Engineer: The target is a carboxymuconolactone decarboxylase-like domain-containing protein from Alphaproteobacteria: MTKDQTTKKAFETAAKLFGGDMPKTGAPKIFGEASFAHIYGEIWPRAGLDLKTRSLITVAALVATNKPEELAIHLKGALNMGWTQDQLAELMLHLSYYAGFPSGIEGAKVLADICRDGG

The starting binder is a nanobody: QVQLVESGGGLVQPGGSLRLSCAASGFVSRILHMYWVRQAPGKGPEWLSHMNLRRGTTKYTDSVKGRFTISRDNAKNTLYLQMNSLKPDDTAVYYCVALIQEDDPEVYWGQGTQVTVSS

Computed backbone of the complex, before any changes:
């Protein structure tokens, strides 16, 4: 796959995942466009797990590691992929028993915030 | 299948204007989102503008907000990008991109049209 094909694939994957809620471009220069191209152009499109499943796994990891800014981005993606607010709330409860209640409660708060904003 | 054909590119002086067109054909009733994306030599693709065809809402990246306007003629199935106050940094190939189907999303690209902003 050429560099142009990989960067195009990364945009396609991000468009499928996020729809109109495309994340802002511009990672710090040290990470560059190559990091975005790799994750969205090569990793996310792999057939072993579909986009909807990868989206839920990503949300779970961000809850467990307490990354609320990135979590808000990927919760919008999960909703766009067809996960319901109720299903994502159930996930936050489930994760509280494995990643700790502060993590699960913060995840639930981020979900409530993005859905209240018309999400 | 969806086919997208861009037109309206060309050479223009700084401060000038161009209107890009993207004629959509095929199974156009399934298109959910349309985007304008540009790619300058040696850079990754940059999304510029988005339209949600179901809701009619539009979004713009910060670098073009206020200068570029996305619009659509539903009768002609044609998307437009009005580009005003053009700068040399706007020099790129401009692509129209369509996202169809919610459950198994597919992405279609046009061939691209060259825009060159030069003194």
């Amino acid at each position: 796959m050429t560099k142009d094909q990989t960067t195009k694939k990364a945009f396609e994957t991000a468009a499928k995942l996020f729809g109109g809620d495309m994340p802002k471009t511009g990672a710090p220069k040290i990470f560059g466009e190559a990091s975005f191209a790799h994750i969205y152009g090569e990793i996310w499109p792999r057939a072993g797990l579909d986009l909807k499943t990868r989206s839920l796994i990503t949300v779970a990891a961000l809850v467990a590691t307490n990354k609320p800014e990135e979590l808000a981005i990927h919760l919008k993606g999960a909703l766009n992929m067809g996960w319901t607010q109720d299903q994502l709330a159930e996930l936050m409860l489930h994760l509280s028993y494995y990643a700790g209640f502060p993590s699960g409660i913060e995840g639930a708060k981020v979900l409530a915030d993005i859905c209240r904003d018309g999400g | 299948q969806v086919q997208l054909v861009e037109s309206g590119g060309g050479l223009v002086q700084p401060g000038g204007s161009l209107r890009l067109s993207c004629a959509a054909s095929g199974f156009v009733s399934r298109i959910l989102h349309m985007y304008w994306v540009r790619q300058a030599p040696g850079k990754g693709p940059e999304w510029l503008s988005h339209m949600n065809l179901r809701r009619g809402t539009t979004k713009y990246t910060d670098s073009v907000k206020g200068r570029f306007t996305i619009s659509r003629d539903n009768a002609k199935n044609t998307l437009y990008l009005q580009m005003n106050s053009l700068k040399p940094d706007d020099t790129a190939v401009y692509y129209c991109v369509a996202l169809i189907q919610e459950d198994d999303p597919e992405v279609y690209w046009g061939q691209g049209t060259q825009v060159t902003v030069s003194s």

Where do they meet?

Analyst: The structures and binding outcomes here are all computed predictions, not measurements. Numbering runs sequentially along each chain, without an antibody scheme.

The target offers a helical face including F11, E12, A15 and K16, then a loop with G19, G20, D21 and M22. Binder Y35, V37, W47, V97 and W109 surround target F11. Binder H33, H50 and K59 meet the loop, while L99, P105 and V107 in CDR3 lie against target K16.

Engineer: What happens to affinity when H33D+P105H is introduced into the binder?

Analyst: Predicted affinity falls. H105 makes a backbone hydrogen bond with target K16, where proline packed, but D33 loses the contact with target G19. A short, charged side chain may cover that glycine poorly. The starting design remains the current lead.

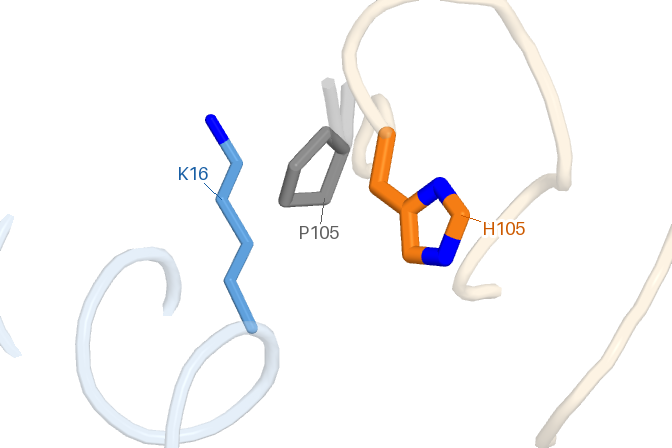
P105H beside target K16, with the old side chain gray, the new one orange and the target residue blue. Here and below, any dashes link polar atoms that lie close in one sampled model; the description keeps to bonds found in a majority of the models.

Engineer: Does E102K+D104G sacrifice binding strength?

Analyst: No, predicted strength is roughly preserved. Neither CDR3 position holds a steady target contact before or after, which may be why removing two negative charges and adding a positive one matters so little. The mutations are not kept.

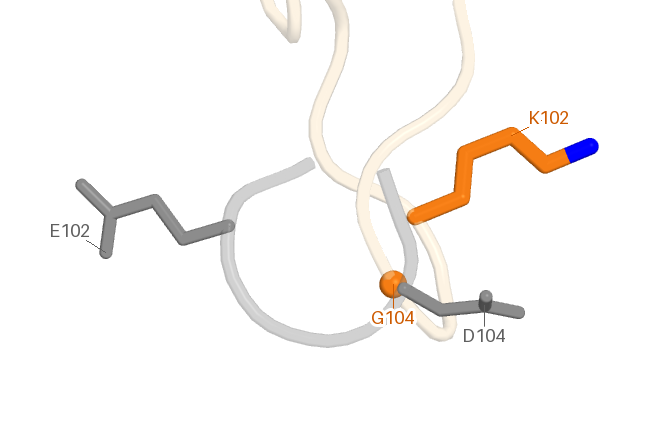
E102K+D104G, with the old binder laid onto the new pose and no target residue near enough to draw.

Engineer: Say we engineer in H33F+Y35L+K59I+V107L. Gain, loss, or no real change?

Analyst: A large predicted loss, with no reliable placement on the target. In the current lead, Y35 and K59 hydrogen-bond to the backbone of target G19 and G20 respectively, and K59 forms a salt bridge with target D21. Leucine and isoleucine side chains cannot supply those bonds, though any of the four mutations could contribute.

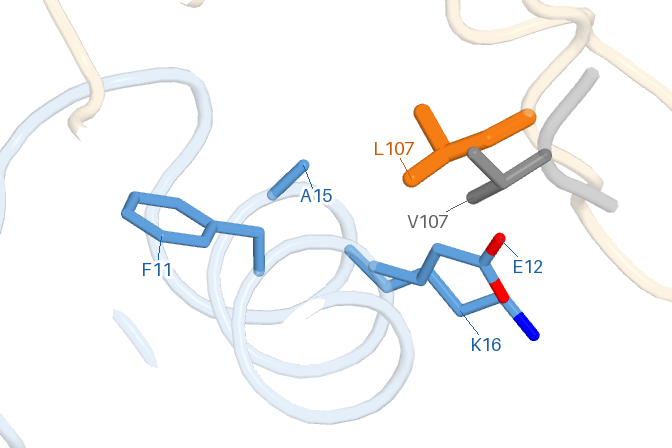
V107L with target F11, E12, A15 and K16.

Engineer: Is Q101M+D104P expected to enhance or reduce affinity?

Analyst: It is expected to do neither. Position 101, previously without steady contact, now just grazes target K16 and N80, and P104 stays unengaged. Binder D62 gains a salt bridge to target K24, but binder K65 brings a like charge near it, and K59 loses its bond to target G20. These shifts may cancel, and the current lead stands.

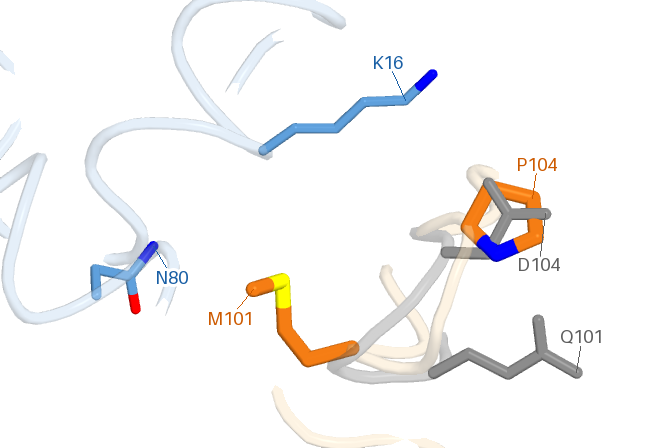
Q101M+D104P with target K16 and N80.

Engineer: Does H33V+Y35I favour or disfavour binding?

Analyst: Neither, in the prediction. Both smaller CDR1 residues only brush the target, giving up firm contact with its F11, A15 and G19. Other contacts rearrange, with binder H50 reaching target D21 and binder L99 reaching target G19, which may compensate. The variant is not adopted.

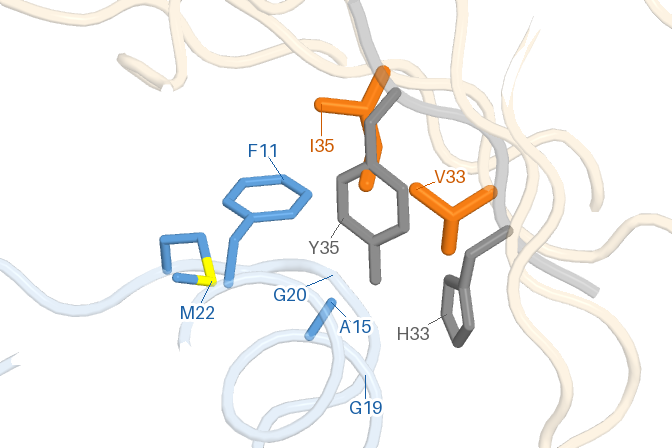
H33V+Y35I with target F11, A15, G19, G20 and M22.

Engineer: Hypothetically, would V28T+L32D make binding worse or better?

Analyst: Neither better nor worse, as modelled. These CDR1 positions lack steady target contacts in either form, which probably lets them accept polar residues. Binder D62 pairs with target K24 and binder Q101 bonds to the backbone of target K16, yet the variant does not displace the current lead.

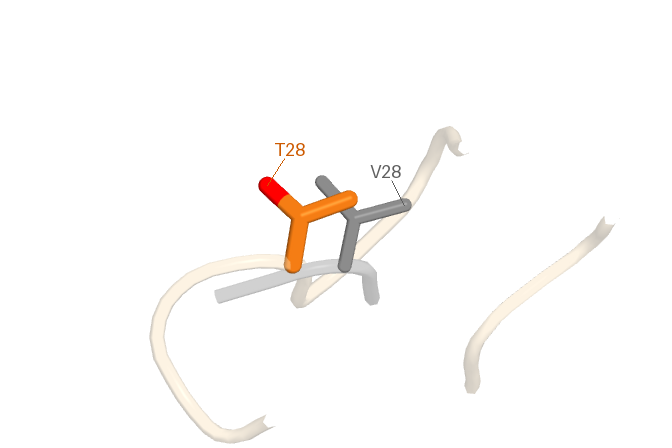
V28T, with no target residue close enough to show.

Engineer: What happens to affinity with H50L+L99V+E106D+V107K?

Analyst: Predicted affinity falls sharply, and the bound arrangement becomes uncertain. V107 normally rests against target E12 and K16, so a lysine there might repel the latter. Shortening L99 could also loosen packing on target K16, and H50L removes a polar group beside target G20. The effects cannot be separated.

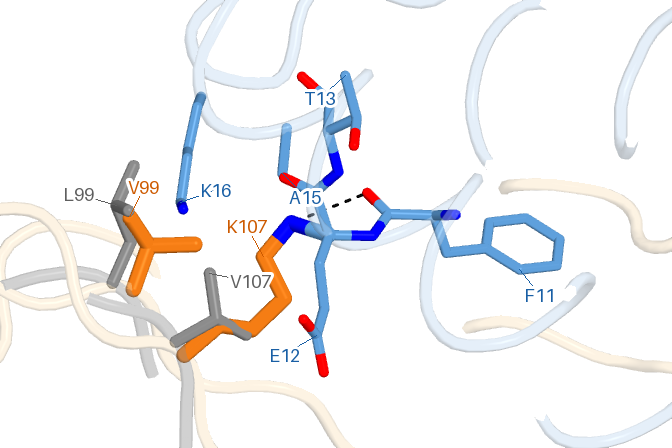
L99V+V107K with target F11, E12, T13, A15 and K16.

Engineer: Does H50T+V97K cost binding strength?

Analyst: Yes, a great deal of predicted strength is lost, and no trustworthy complex emerges. In the current lead, H50 touches target G20 and V97 touches target F11. Putting a charge in the hydrophobic cluster around that phenylalanine is a plausible cause, although V97K is not tested alone.

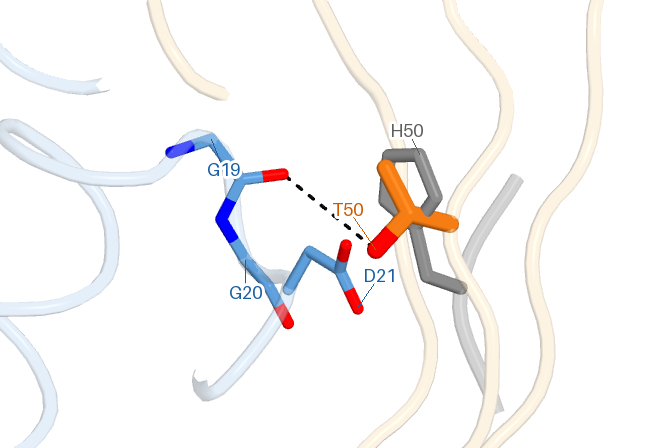
H50T with target G19, G20 and D21.

Engineer: Say we introduce Y35Q+K59Y+V97T+V107I. Gain, loss, or no real change?

Analyst: A heavy computed loss, with new contacts too uncertain to read. Y35 and V97 both border target F11, and their replacements are more polar, while K59Y removes the charge that pairs with target D21. The helix and loop contacts may weaken together.

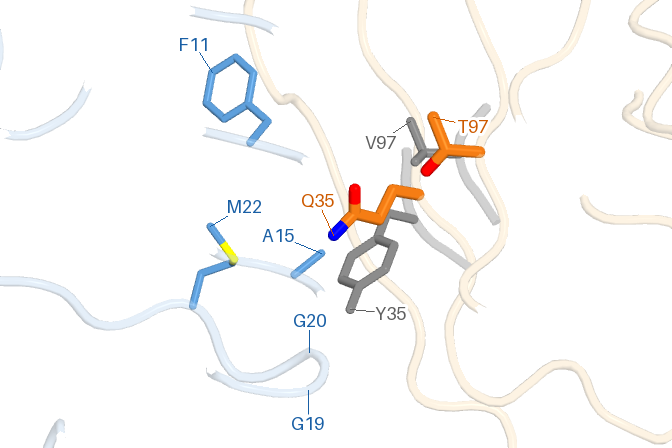
Y35Q+V97T with target F11, A15, G19, G20 and M22.

Engineer: Is Y35R+P105L expected to be affinity-enhancing or affinity-reducing?

Analyst: It is expected to be strongly reducing. The binder has no dependable docking position. Arginine would put a charge where tyrosine meets the nonpolar target F11 and A15, and losing the proline beside target K16 may reshape CDR3.

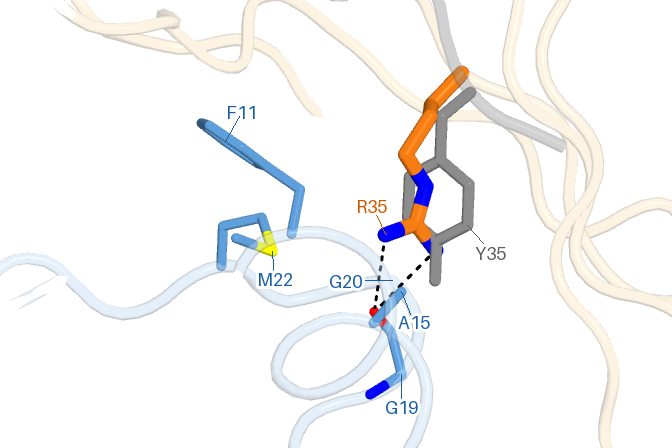
Y35R with target F11, A15, G19, G20 and M22.

Engineer: Comment on whether H33L+H50T+K59H+D103N favours or disfavours binding.

Analyst: It favours predicted binding, and this variant becomes the current lead. L33 covers target G20 as well as G19, and T50 adds a hydrogen bond to the backbone of target G20. H59 packs against target G20 and D21, replacing lysine's hydrogen bond and salt bridge. N103 stays unengaged, and L99 eases off target K16.

Glycines leave their backbone accessible, so close packing and a short hydroxyl side chain plausibly suit this loop. H50T appearing here also casts more suspicion on V97K in the earlier pair.

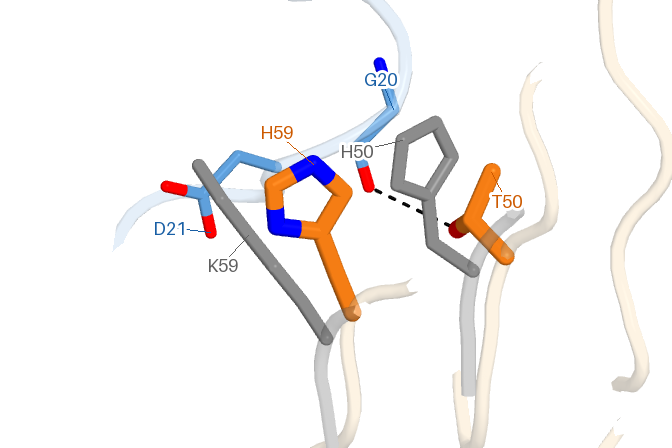
H50T+K59H with target G20 and D21.

Engineer: Would V97H+L99Y make this new lead worse or better?

Analyst: Far worse, by prediction, with no convincing bound structure. V97 sits against target F11, and L99 only skims target A15 and K16. Two larger rings may not fit along that helix.

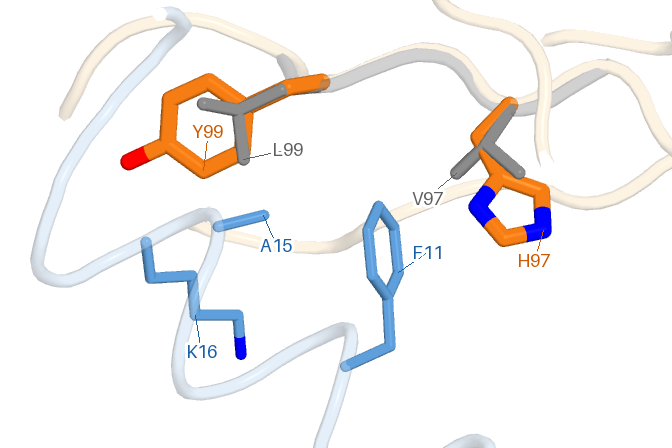
V97H+L99Y laid onto the earlier design's pose, with target F11, A15 and K16.

Engineer: What happens to affinity when Y35I+V107L goes in?

Analyst: Modelled affinity drops steeply, and the binder cannot be placed with confidence. Isoleucine lacks the hydroxyl that bonds to target G19, while leucine changes the shape facing target E12 and K16. Y35I is tolerated alongside H33V in the starting design, so V107L is suspect, but the backgrounds differ.

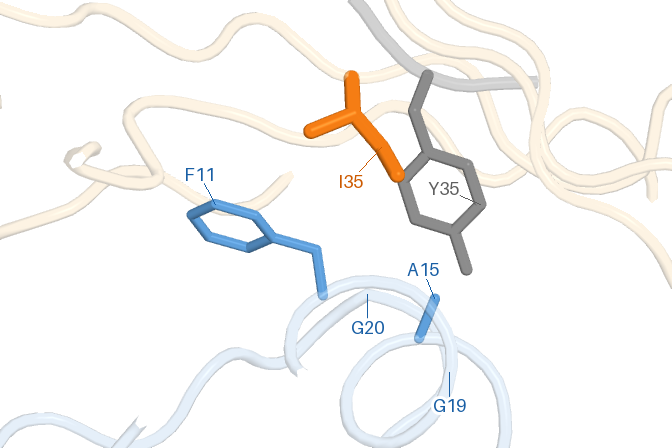
Y35I with target F11, A15, G19 and G20.

Engineer: Does Y35M+Q101K sacrifice binding strength?

Analyst: No, predicted strength improves, and both mutations join the current lead. M35 keeps only tyrosine's contact with target A15, and position 101 still has no steady partner. Binder N52 now bonds to the backbone of target G19, L33 reaches target A15, and P45 reaches target D4. Meanwhile, V97 leaves target F11, and P105 and V107 leave target K16. Flexible methionine may let its neighbours settle differently, though its share is not isolated.

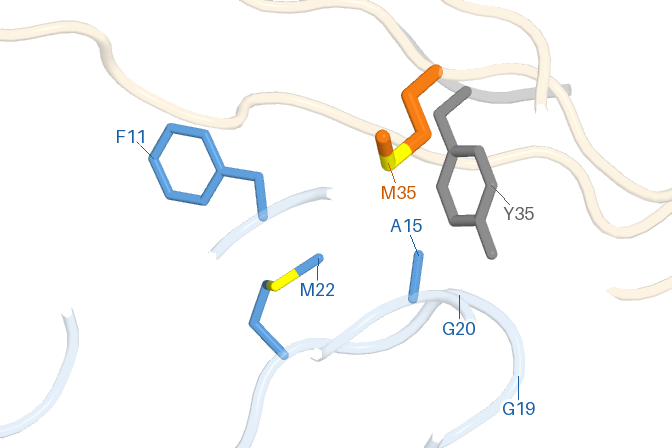
Y35M with target F11, A15, G19, G20 and M22.

Engineer: Say we add L33Y+M35L+H59F+E106A. Gain, loss, or no real change?

Analyst: A large predicted loss. Y33 gains a bond to the backbone of target G19, but binder N52 loses its own. L35 has no steady contact, F59 leaves target G20 and D21 to graze M22, and E106A removes a salt bridge that the current lead makes with target K16. Binder R55 also loses a bond to target N80. The losses apparently outweigh the gain.

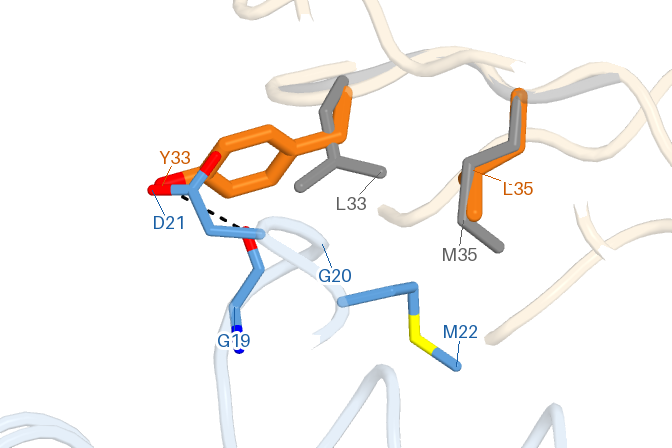
L33Y+M35L with target G19, G20, D21 and M22, the old binder laid onto the new pose.

Engineer: Is L32D+I100P expected to enhance or reduce affinity?

Analyst: It is expected to enhance it, and the pair is carried forward. Neither position has a steady target contact before or after, but their neighbours shift: L33 regains target G20, M35 moves from target A15 to F11, and L99 meets target E12. Proline may stiffen CDR3 in a useful shape. L32D is in an earlier neutral variant, which points toward I100P without proving it.

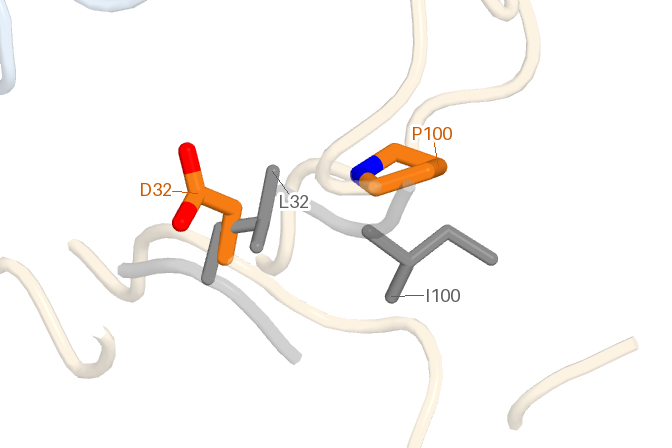
L32D+I100P, with no target residue within drawing range.

Engineer: Does restoring two starting residues with L33H+M35Y favour or disfavour binding?

Analyst: It strongly disfavours predicted binding. Y35 recovers its original contacts, and H33 bonds to the backbone of target G20. However, binder N52 loses its bond to target G19, L99 leaves target E12, and a backbone bond with target K16 passes from binder D104 to P105. The contacts alone do not explain so large a drop, though the aliphatic pair may fit this background better.

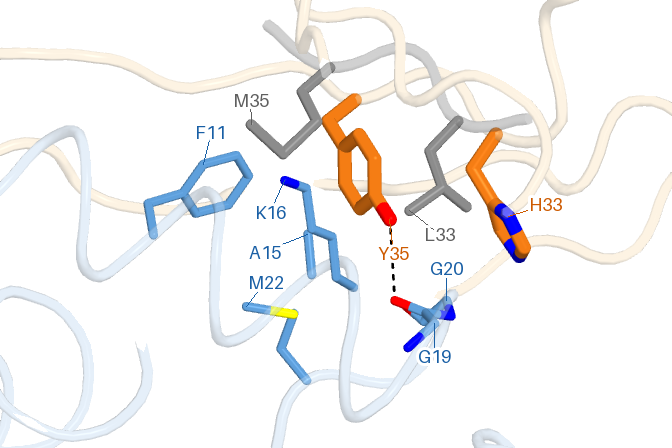
L33H+M35Y with target F11, A15, K16, G19, G20 and M22.

Engineer: Hypothetically, would T50H+H59K make binding worse or better?

Analyst: Worse, as predicted, so the current lead stays. H50 still bonds to target G20, but K59 touches only target D21, without recovering its original salt bridge. Binder D104 also loses its backbone bond with target K16. Threonine and histidine seem to suit the loop better as a pair.

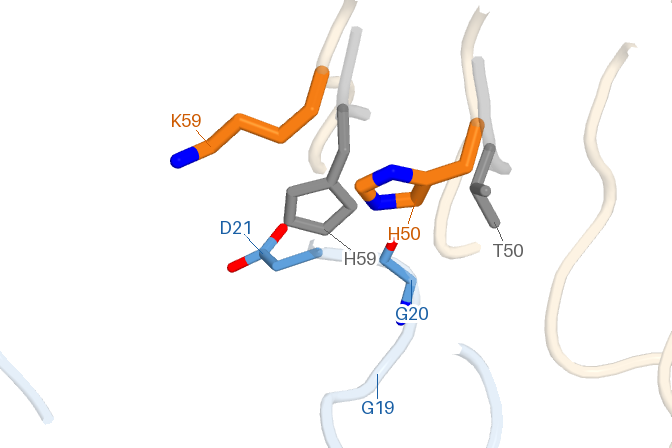
T50H+H59K with target G19, G20 and D21.

Engineer: Which design comes out best overall?

Analyst: The one carrying L32D+H33L+Y35M+H50T+K59H+I100P+Q101K+D103N, predicted to bind far better than the start, with a confidently modelled interface: QVQLVESGGGLVQPGGSLRLSCAASGFVSRIDLMMWVRQAPGKGPEWLSTMNLRRGTTHYTDSVKGRFTISRDNAKNTLYLQMNSLKPDDTAVYYCVALPKENDPEVYWGQGTQVTVSS

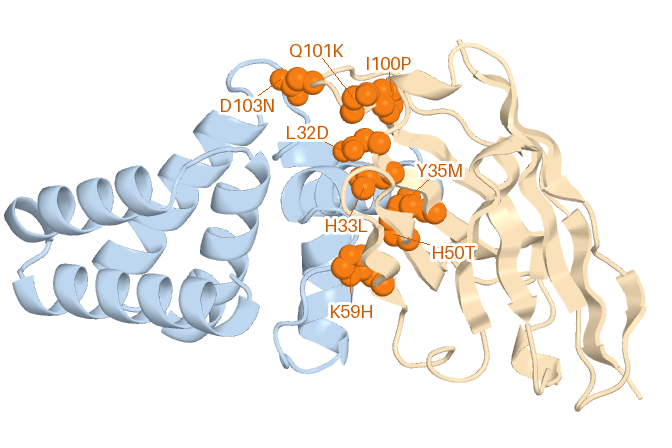
The final complex, with the target pale blue, the binder pale orange and side chains that differ from the start as orange spheres.

Engineer: What does this target want from a binder?

Analyst: The predictions favour a hydrophobic surround for target F11, supplied by binder M35, V37 and W47. Along the helix, binder L99, V107 and W109 meet target E12, binder D104 makes a backbone bond with target K16, and binder Q39 and P45 hold target D4. The framework contacts are never mutated, so their importance is inferred from structure alone.

At the target's glycine loop, the predictions favour close packing and backbone hydrogen bonds: aliphatic L33, small polar T50 and N52, and the ring of H59. A salt bridge to target D21 appears dispensable. Positions away from the interface can also help, as D32 with P100 suggests.

They argue against positive charge at binder positions 35 and 97, and against added bulk at 97 and 99 together. Every variant that changes V97 or V107 fares far worse, always alongside other mutations, so keeping both valines is the cautious choice.